Engineer: What is the target, and where does the binder sit on it?

Analyst: It is an HPr family phosphocarrier protein from Pseudodesulfovibrio sp., possibly just one domain of it. The site is mostly helical, with some adjoining loop and strand. No binding is measured here: every structure and every effect is a prediction.

Engineer: The target sequence is: MTENTQTTDSEQDFSSVRIIIRGEHGLHARPAGKLAQKAQSFSSDIYLLAGENRADAKSILDVLTLAAGPGEIVEIQAKGDDADQALDALKRLFESNLEE

The starting design, an 81-residue minibinder with three helices, is: PPGAPLTPAEAEELARDYERASRELQAAVEERPEEEDPEVEEIIRRIRRAAQQIRESPEQIGLYLHILLALIRELIRYLTQ

Folding the sequences together gives this model.
């Protein structure tokens, strides 16, 4: 069975939203953990993009190593049945000021 | 051949180690009340440097991923003592 097709469906059915990192310390350990935990509550695939870097939002290690600092734009992408809810929840988490 | 690339089995094992370390780190972070700890920040800075090296030298991912995992385990040990 030829399952090795060059299928690129990463752009299909992705919903996205862009946010600006506002916390003075960015995505350090505790905020990264909160973000990952919230993302894990959704069935959608969820990614964070900052510059050339891409992170699986459900992985605290990916989020932590994304190295997005204050003032940087992060794009949140979600694909799946609950993608819109996932984007809304993560956007609110970012907007609730990860500093606290 | 220049440098030994990861075999599929080695890549799969490293991926599993990464996922497990990610879950363990998340649990350790959730159990701590606050983390203004210079030791934590220093280890995280080293973790981010290793991740940057993976981006800059993807042909050396095996080396830098091992370094990254070692640093993550050090962080987990520090957080859980």
């Amino acid at each position: 069975m030829t399952e090795n097709t060059q299928t690129t469906d990463s752009e299909q059915d992705f919903s996205s939203v862009r946010i600006i990192i506002r916390g003075e310390h960015g995505l350090h350990a505790r905020p990264a953990g909160k973000l990952a935990q919230k993302a894990q509550s959704f069935s959608s695939d969820i990614y964070l993009l900052a510059g050339e870097n891409r992170a699986d939002a459900k992985s605290i290690l990916d989020v932590l190593t994304l190295a997005a600092g204050p003032g940087e734009i992060v794009e949140i992408q979600a694909k799946g049945d609950d993608a819109d809810q996932a984007l809304d929840a993560l956007k609110r988490l970012f907007e609730s000021n990860l500093e606290e | 051949p220049p440098g030994a690339p990861l075999t599929p089995a080695e890549a799969e094992e490293l991926a599993r180690d990464y996922e497990r370390a990610s879950r363990e780190l998340q649990a350790a972070v959730e159990e701590r009340p606050e983390e203004e700890d210079p030791e934590v920040e220093e280890i995280i800075r080293r973790i981010r440097r290793a991740a940057q090296q993976i981006r800059e030298s993807p042909e050396q991912i095996g080396l830098y991923l091992h370094i990254l995992l070692a640093l993550i385990r050090e962080l987990i040990r520090y957080l859980t003592q």

How do they meet?

Analyst: The binder's first helix lies against target Ala29, Ile60 and Leu61, and its Tyr18, Ser22, Gln26 and Glu30 make hydrogen bonds. The second helix meets target Leu64 and Thr65, and the third reaches Leu61.

Engineer: The first trial makes Leu6Met and Glu30Met in the binder. What happens?

Analyst: The design is predicted to bind better and becomes the incumbent. Position 6, in a loop, has no steady target contact either way. In the first helix, Glu30 hydrogen-bonds to target Gln37, whereas Met30 packs against target Gly33 and Lys34. Glycine leaves room that a flexible nonpolar chain can fill, which may explain the gain, though the two changes are not separated.

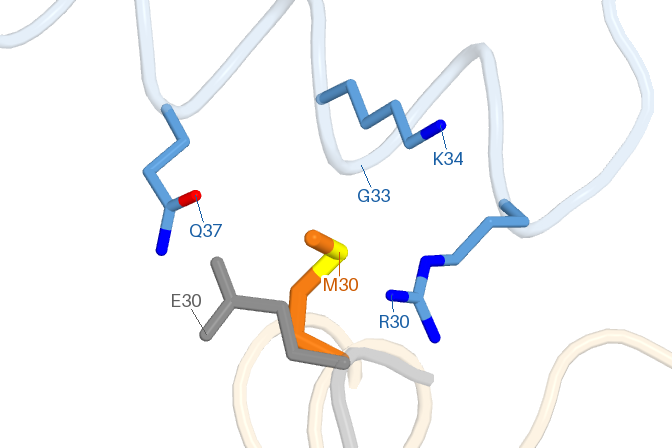
Glu30Met near target Gly33, Lys34 and Gln37, with the old side chain gray, the new one orange and target residues blue. The close-ups each come from a single predicted structure, whose polar contacts are dashed; only those that persist from model to model count as bonds in the text.

Engineer: With both carried forward, what about Ala4Gly and Glu34Pro?

Analyst: The modelled interface deteriorates. Position 4 makes no steady contact. Loop residue Glu34 rests against target Arg30, but proline only grazes Ala29 and Arg30. Binder Pro33 picks up Arg30, while Met30 loses target Lys34. Removing an acid from a basic patch could be the cost.

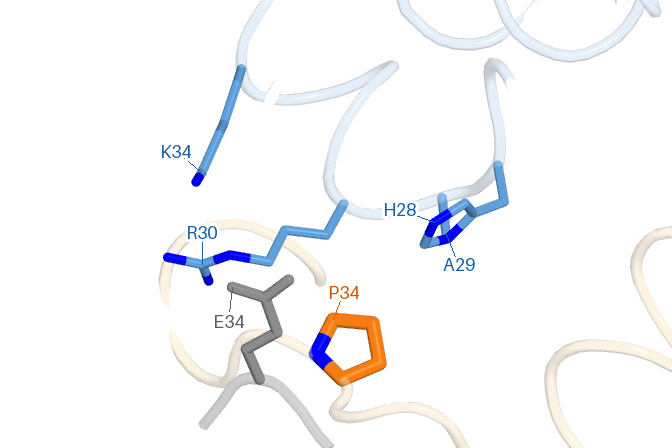
Glu34Pro beside target Ala29, Arg30 and Lys34.

Engineer: And Arg32Val with Arg48Tyr?

Analyst: That pair is computed to be unfavorable. Loop position 32 keeps its hydrogen bond to target Arg30, since it uses its backbone. In the second helix, Arg48 bonds to the backbone of target Leu27 and Leu64, and tyrosine replaces those bonds with packing on Leu64 and Ala67. Arginine can donate to several carbonyls at once, which a ring probably cannot make up for.

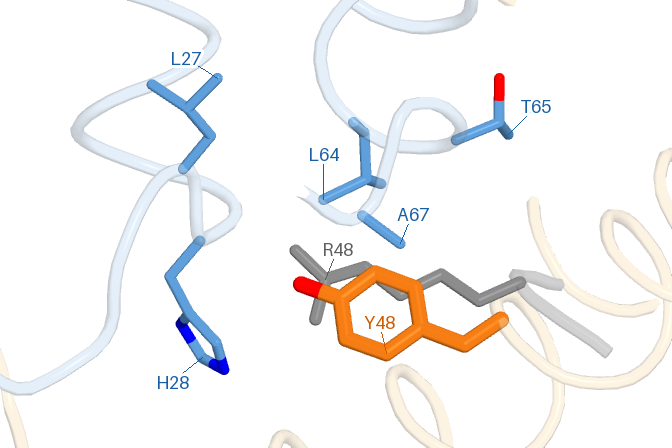
Arg48Tyr with target Leu27, Leu64 and Ala67.

Engineer: How do Ser22Val and Gln26Ile fare in the first helix?

Analyst: They are predicted to bind far worse. Ser22 hydrogen-bonds to target Ser59 and the backbone of Ile60 and Leu61; valine merely packs against Ser59 and Leu61. Ile26 keeps target Ile60 and adds Ala36, but gives up glutamine's bond to Gln40. Both new residues branch at the beta carbon, which may fit poorly in this helix.

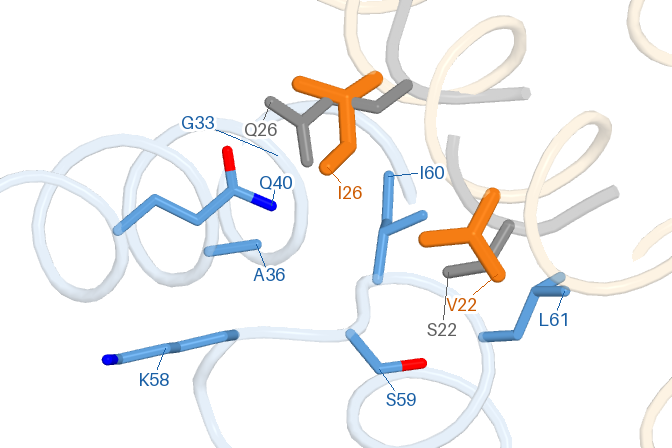
Gln26Ile and Ser22Val facing target Ala36, Gln40, Ser59, Ile60 and Leu61.

Engineer: What if Arg32Val comes with Ile72Leu?

Analyst: The combination is predicted to be harmful. Position 32 retains its backbone bond to target Arg30, and position 72, in the third helix, still sits against target Leu61. The contacts do not explain the loss.

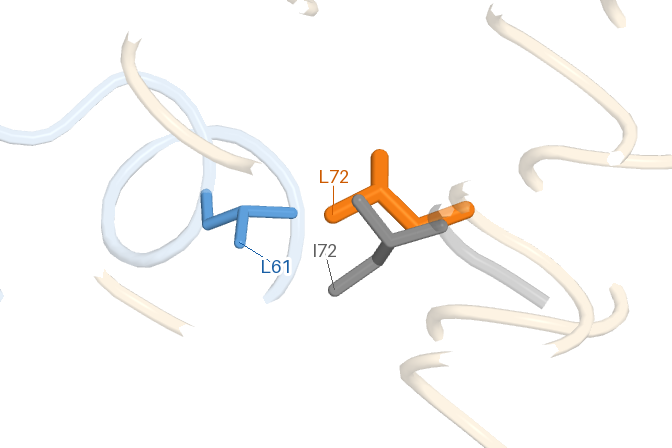
Ile72Leu against target Leu61.

Engineer: Next, Glu34Asp and Ala51Leu?

Analyst: This design is predicted to bind worse. Asp34 stays against target Arg30 and gains a salt bridge with target Lys34. Leu51, in the second helix, meets target Thr65 as alanine does, but binder Arg55 stops packing on target Asn53. Leucine may crowd a close approach, or the shorter acid may suit the loop less well.

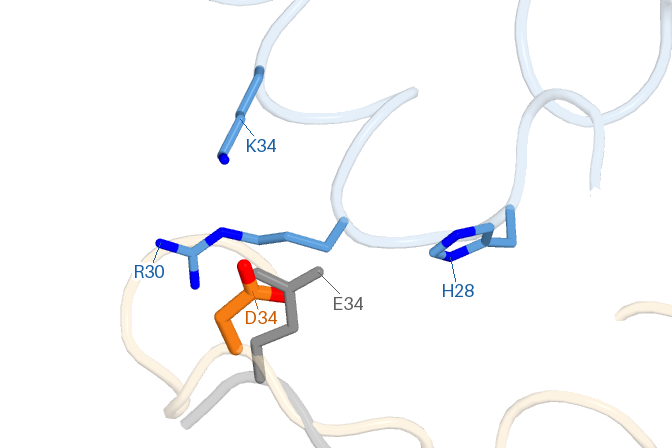
Glu34Asp near target Arg30 and Lys34.

Engineer: What do Tyr18Lys and Ala51Met do?

Analyst: They are computed to be unfavorable. Tyr18 lies against target Leu61 and hydrogen-bonds to Asp62; lysine keeps only the Leu61 contact. Met51 still meets target Thr65. Binder Ile44 gains target Leu64, while Leu25 loses Leu61. Either the missing ring or the extra bulk at 51 could be responsible.

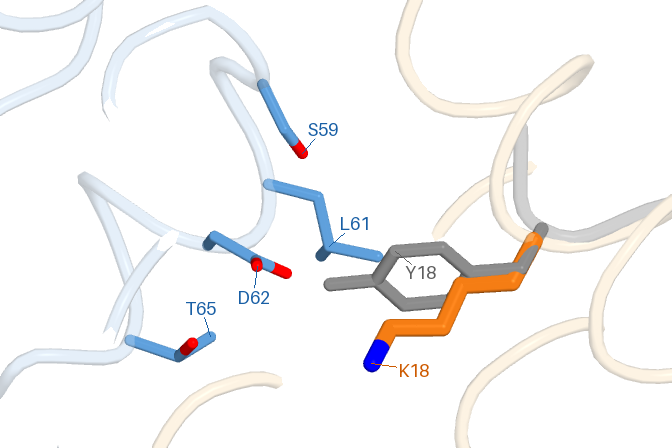
Tyr18Lys beside target Leu61 and Asp62.

Engineer: And Tyr18Met with Ile47Gln?

Analyst: The modelled interface deteriorates. Met18 makes only glancing contact with target Leu61 and no bond to Asp62, and binder Leu25 again loses Leu61. Position 47, in the second helix, is marginal to the interface with either residue. A broad ring may cover Leu61 better than a flexible chain, although Tyr18 never changes alone.

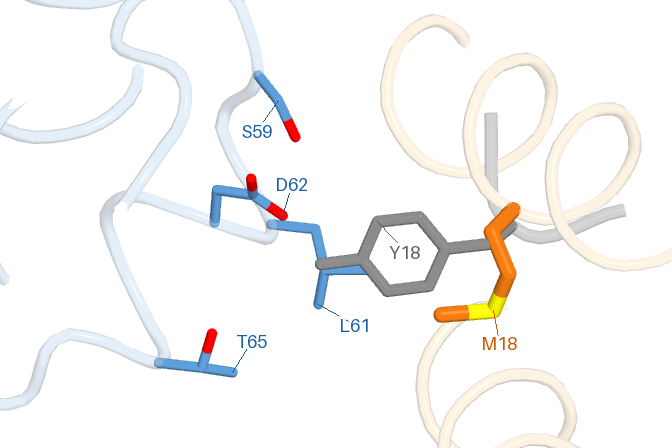
Tyr18Met near target Leu61 and Asp62.

Engineer: What comes of Met30Trp and Glu34Asp?

Analyst: They are predicted to be very harmful. Trp30 rests on target Gln37 instead of Gly33 and Lys34, and binder Ser22 loses its bond to the backbone of target Ile60. Asp34 forms a salt bridge with target Arg30, yet the design still suffers. The rigid indole may be too large to settle where methionine does.

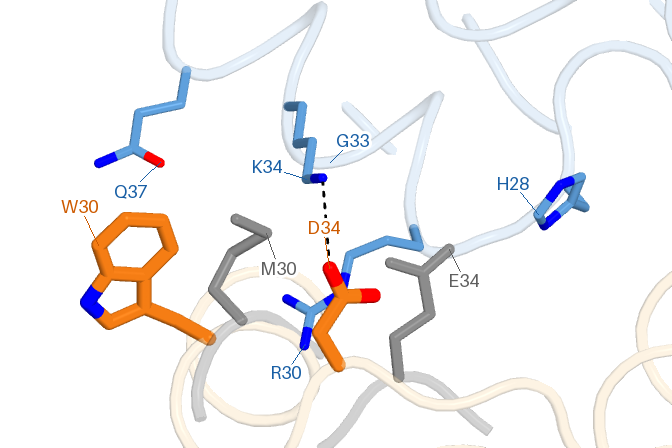
Met30Trp and Glu34Asp around target Arg30, Gly33, Lys34 and Gln37.

Engineer: How about Ser22Lys and Gln26Leu?

Analyst: The modelled interface improves, making this the new incumbent. Leu26 trades the bond to target Gln40 for packing on Gly33, while keeping Ile60. Lys22 lies against target Leu61 without serine's hydrogen bonds, and binder Tyr18 loses its bonds to target Asp62. Binder Ile44 gains target Leu64 as Leu25 loses Leu61. With so many polar contacts gone, better nonpolar fit is the likely source of the gain.

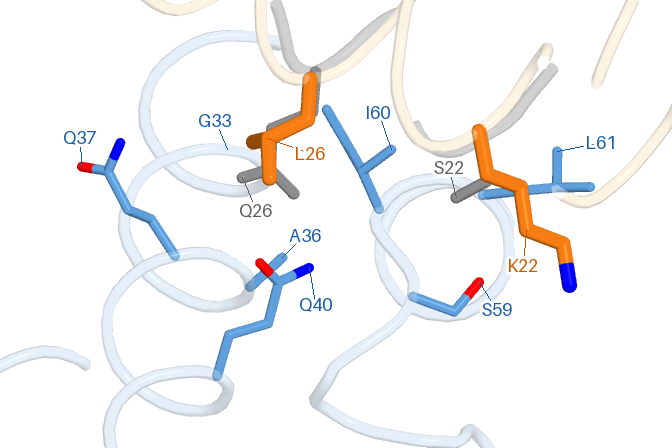
Gln26Leu and Ser22Lys with target Gly33, Gln40, Ser59, Ile60 and Leu61.

Engineer: From that incumbent, what about Leu25Phe and Leu26Tyr?

Analyst: The result is predicted to bind much worse. Both leucines pack against target Ile60, and Leu26 also covers Gly33. With the aromatics, the binder cannot be placed reliably, so their contacts are unknown. Two adjacent rings may exceed the available space.

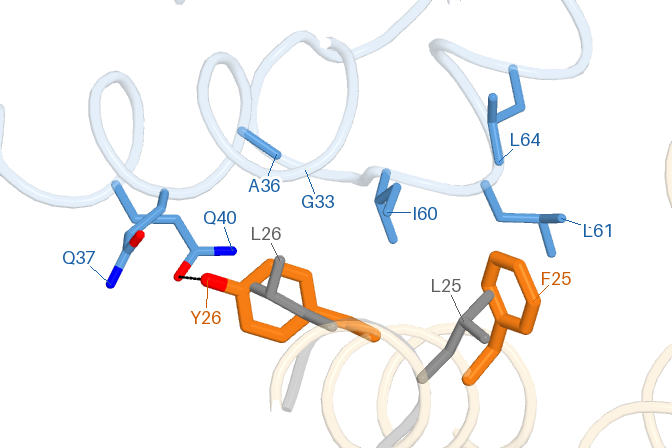
Leu26Tyr and Leu25Phe, with target Gly33, Ile60 and Leu61.

Engineer: What happens with Lys22Ser and Ile44Val?

Analyst: Together they are predicted to be harmless, with no real gain, so the incumbent stays. Serine restores bonds to target Ser59 and the Ile60 backbone, and binder Tyr18 regains target Asp62. In the second helix, Ile44 packs on target Ala29 and Leu64, whereas the smaller valine just brushes Leu64. A gain and a loss might cancel, or both might be minor.

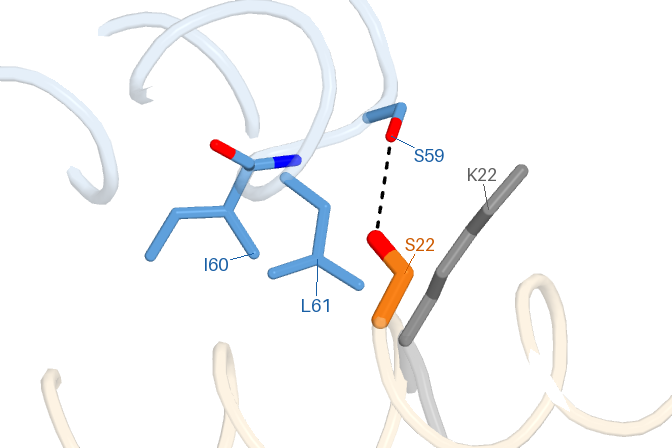
Lys22Ser beside target Ser59, Ile60 and Leu61.

Engineer: And Lys22Ser with Thr80Ser?

Analyst: Predicted binding is about the same, and neither change is kept. Position 80, late in the third helix, has no steady target contact. Ser22 again bonds to target Ser59 and the nearby backbone, and binder Tyr18 to target Asp62, though Met30 loses target Lys34. Since serine does about as well as lysine, the earlier gain probably comes mainly from Gln26Leu.

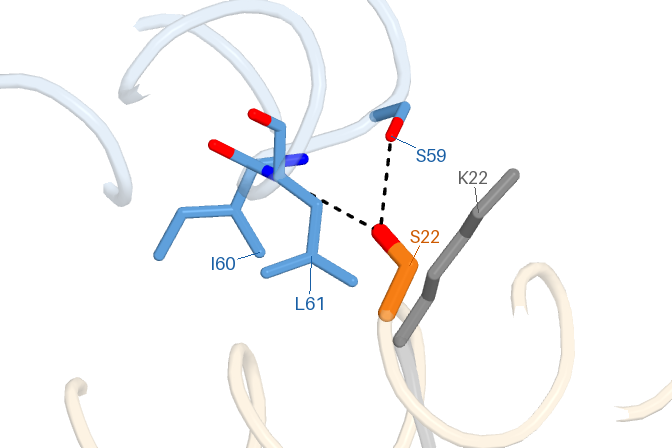
Lys22Ser with target Ser59, Ile60 and Leu61.

Engineer: What of Met30Asn and Arg48His?

Analyst: The modelled interface deteriorates sharply. In the incumbent, Met30 spans target Arg30, Gly33, Lys34 and Gln37; asparagine offers only a hydrogen bond to Gln37. His48 keeps the bond to target Leu64's backbone and touches Ala67, but loses Leu27 and Thr65. Binder Arg32 also loses its backbone bond to target Arg30. Both replacements plausibly lack the necessary reach.

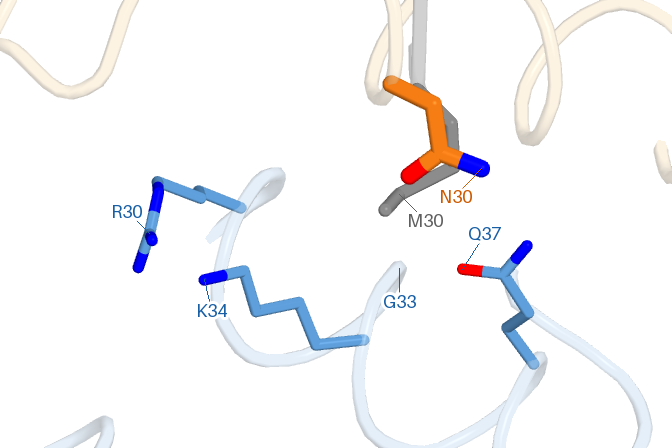
Met30Asn facing target Arg30, Gly33, Lys34 and Gln37.

Engineer: How does Met30Trp do with Ile47Thr?

Analyst: It is computed to be strongly unfavorable, and no dependable binding arrangement emerges. Ile47 only skims target Leu61 and Thr65, whereas Met30 covers a broad patch around target Gly33. Both designs with Trp30 fare very poorly, which casts suspicion on its bulk, though threonine could also weaken the binder's own packing.

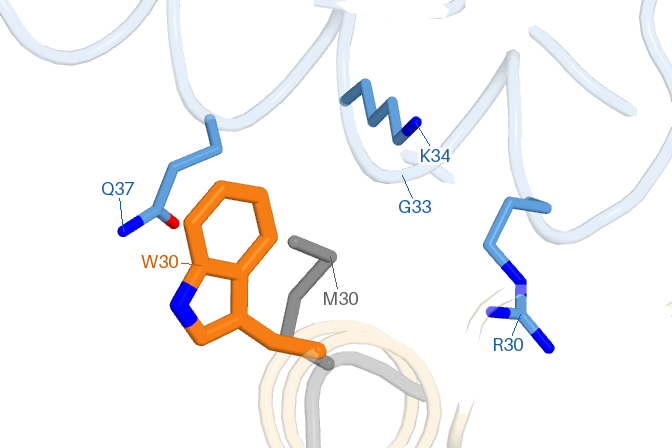
Met30Trp, with target Arg30, Gly33, Lys34 and Gln37.

Engineer: And Ile47Val with Ile72Met?

Analyst: These are predicted to be harmless but no improvement, so the incumbent stands. Val47 remains at the fringe of target Leu61 and Thr65, and Met72 packs on Leu61 as isoleucine does. Both positions seem to accept these nonpolar substitutes.

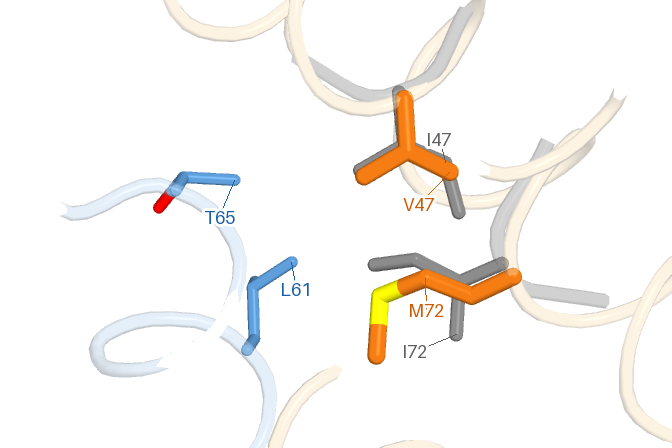
Ile47Val and Ile72Met near target Leu61 and Thr65.

Engineer: What do Leu26Gln and Met30Glu give?

Analyst: A design predicted to bind far worse, with no trustworthy placement on the target. These changes restore the starting polar residues, now alongside Lys22, and remove the two nonpolar chains covering target Gly33. That supports the inference that this patch favors nonpolar packing.

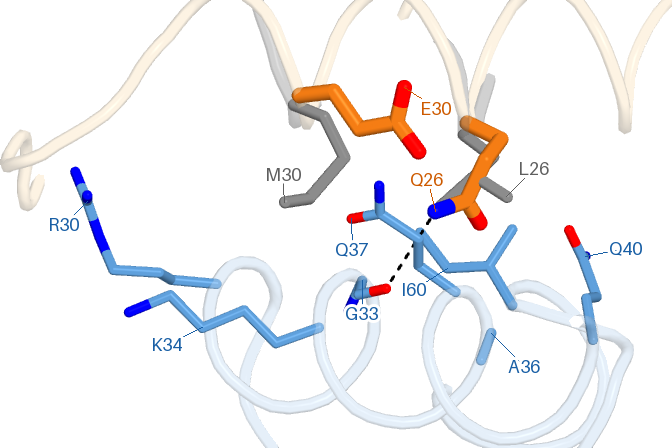
Leu26Gln and Met30Glu, with target Gly33, Lys34, Gln37, Gln40 and Ile60.

Engineer: And Lys22Ala with Leu26Val?

Analyst: The pair is predicted to be very harmful. Ala22 still touches target Leu61. Val26 keeps target Ile60 but meets Gln37 instead of Gly33. Like isoleucine, it is beta-branched and misses Gly33, so leucine's shape seems to matter, although position 22 changes in both trials too.

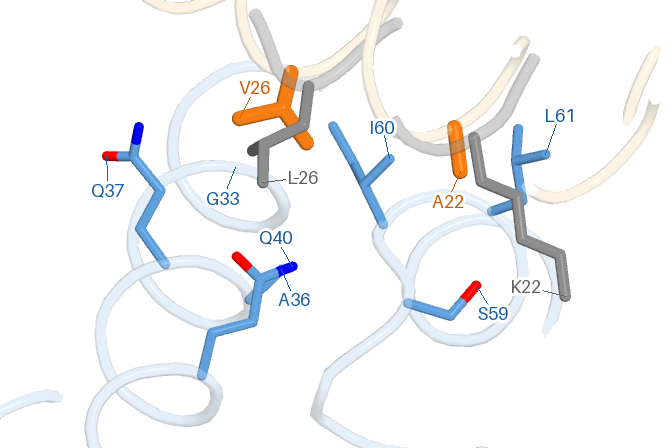
Leu26Val and Lys22Ala near target Gly33, Gln37, Ile60 and Leu61.

Engineer: Which design is best overall?

Analyst: The one carrying Leu6Met, Ser22Lys, Gln26Leu and Glu30Met. It is predicted to bind far better than the start, with a confidently modelled interface. Its sequence is: PPGAPMTPAEAEELARDYERAKRELLAAVMERPEEEDPEVEEIIRRIRRAAQQIRESPEQIGLYLHILLALIRELIRYLTQ

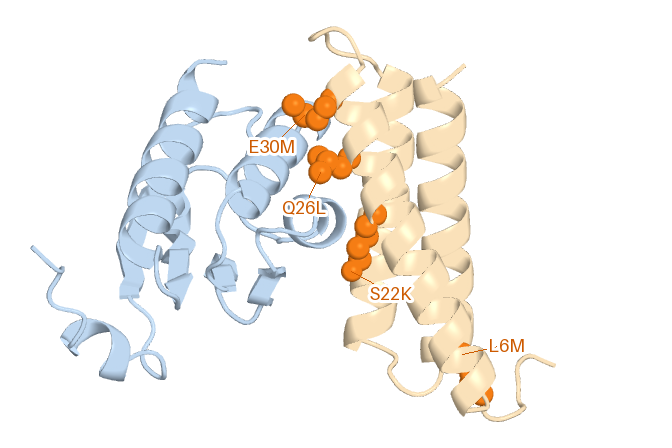
The final complex, with the target pale blue, the binder pale orange and side chains that differ from the start as orange spheres.

Engineer: So what does this target want from a binder?

Analyst: The predictions favor nonpolar side chains of the right shape over target Gly33 and Ile60: leucine at binder position 26 and methionine at 30, supported by Leu25 and Val29. Target Leu61 is covered by binder Tyr18, Leu68, isoleucine or methionine at 72, and position 22, where lysine and serine do similarly well. In the second helix, they favor Arg48 bonding to the backbone of target Leu27 and Leu64, a nonpolar residue at 44 and a small Ala51 against target Thr65. In the binder's loop, they favor keeping Arg32, and Glu34 beside target Arg30 and Lys34.

The predictions argue against large aromatics at binder positions 25, 26 and 30, beta-branched residues at 26, polar residues at 26 and 30, and replacing Tyr18 or Arg48. Those warnings rest on paired changes, but the broad pattern is that close nonpolar fit counts for more in the modelled interface than added hydrogen bonds or salt bridges.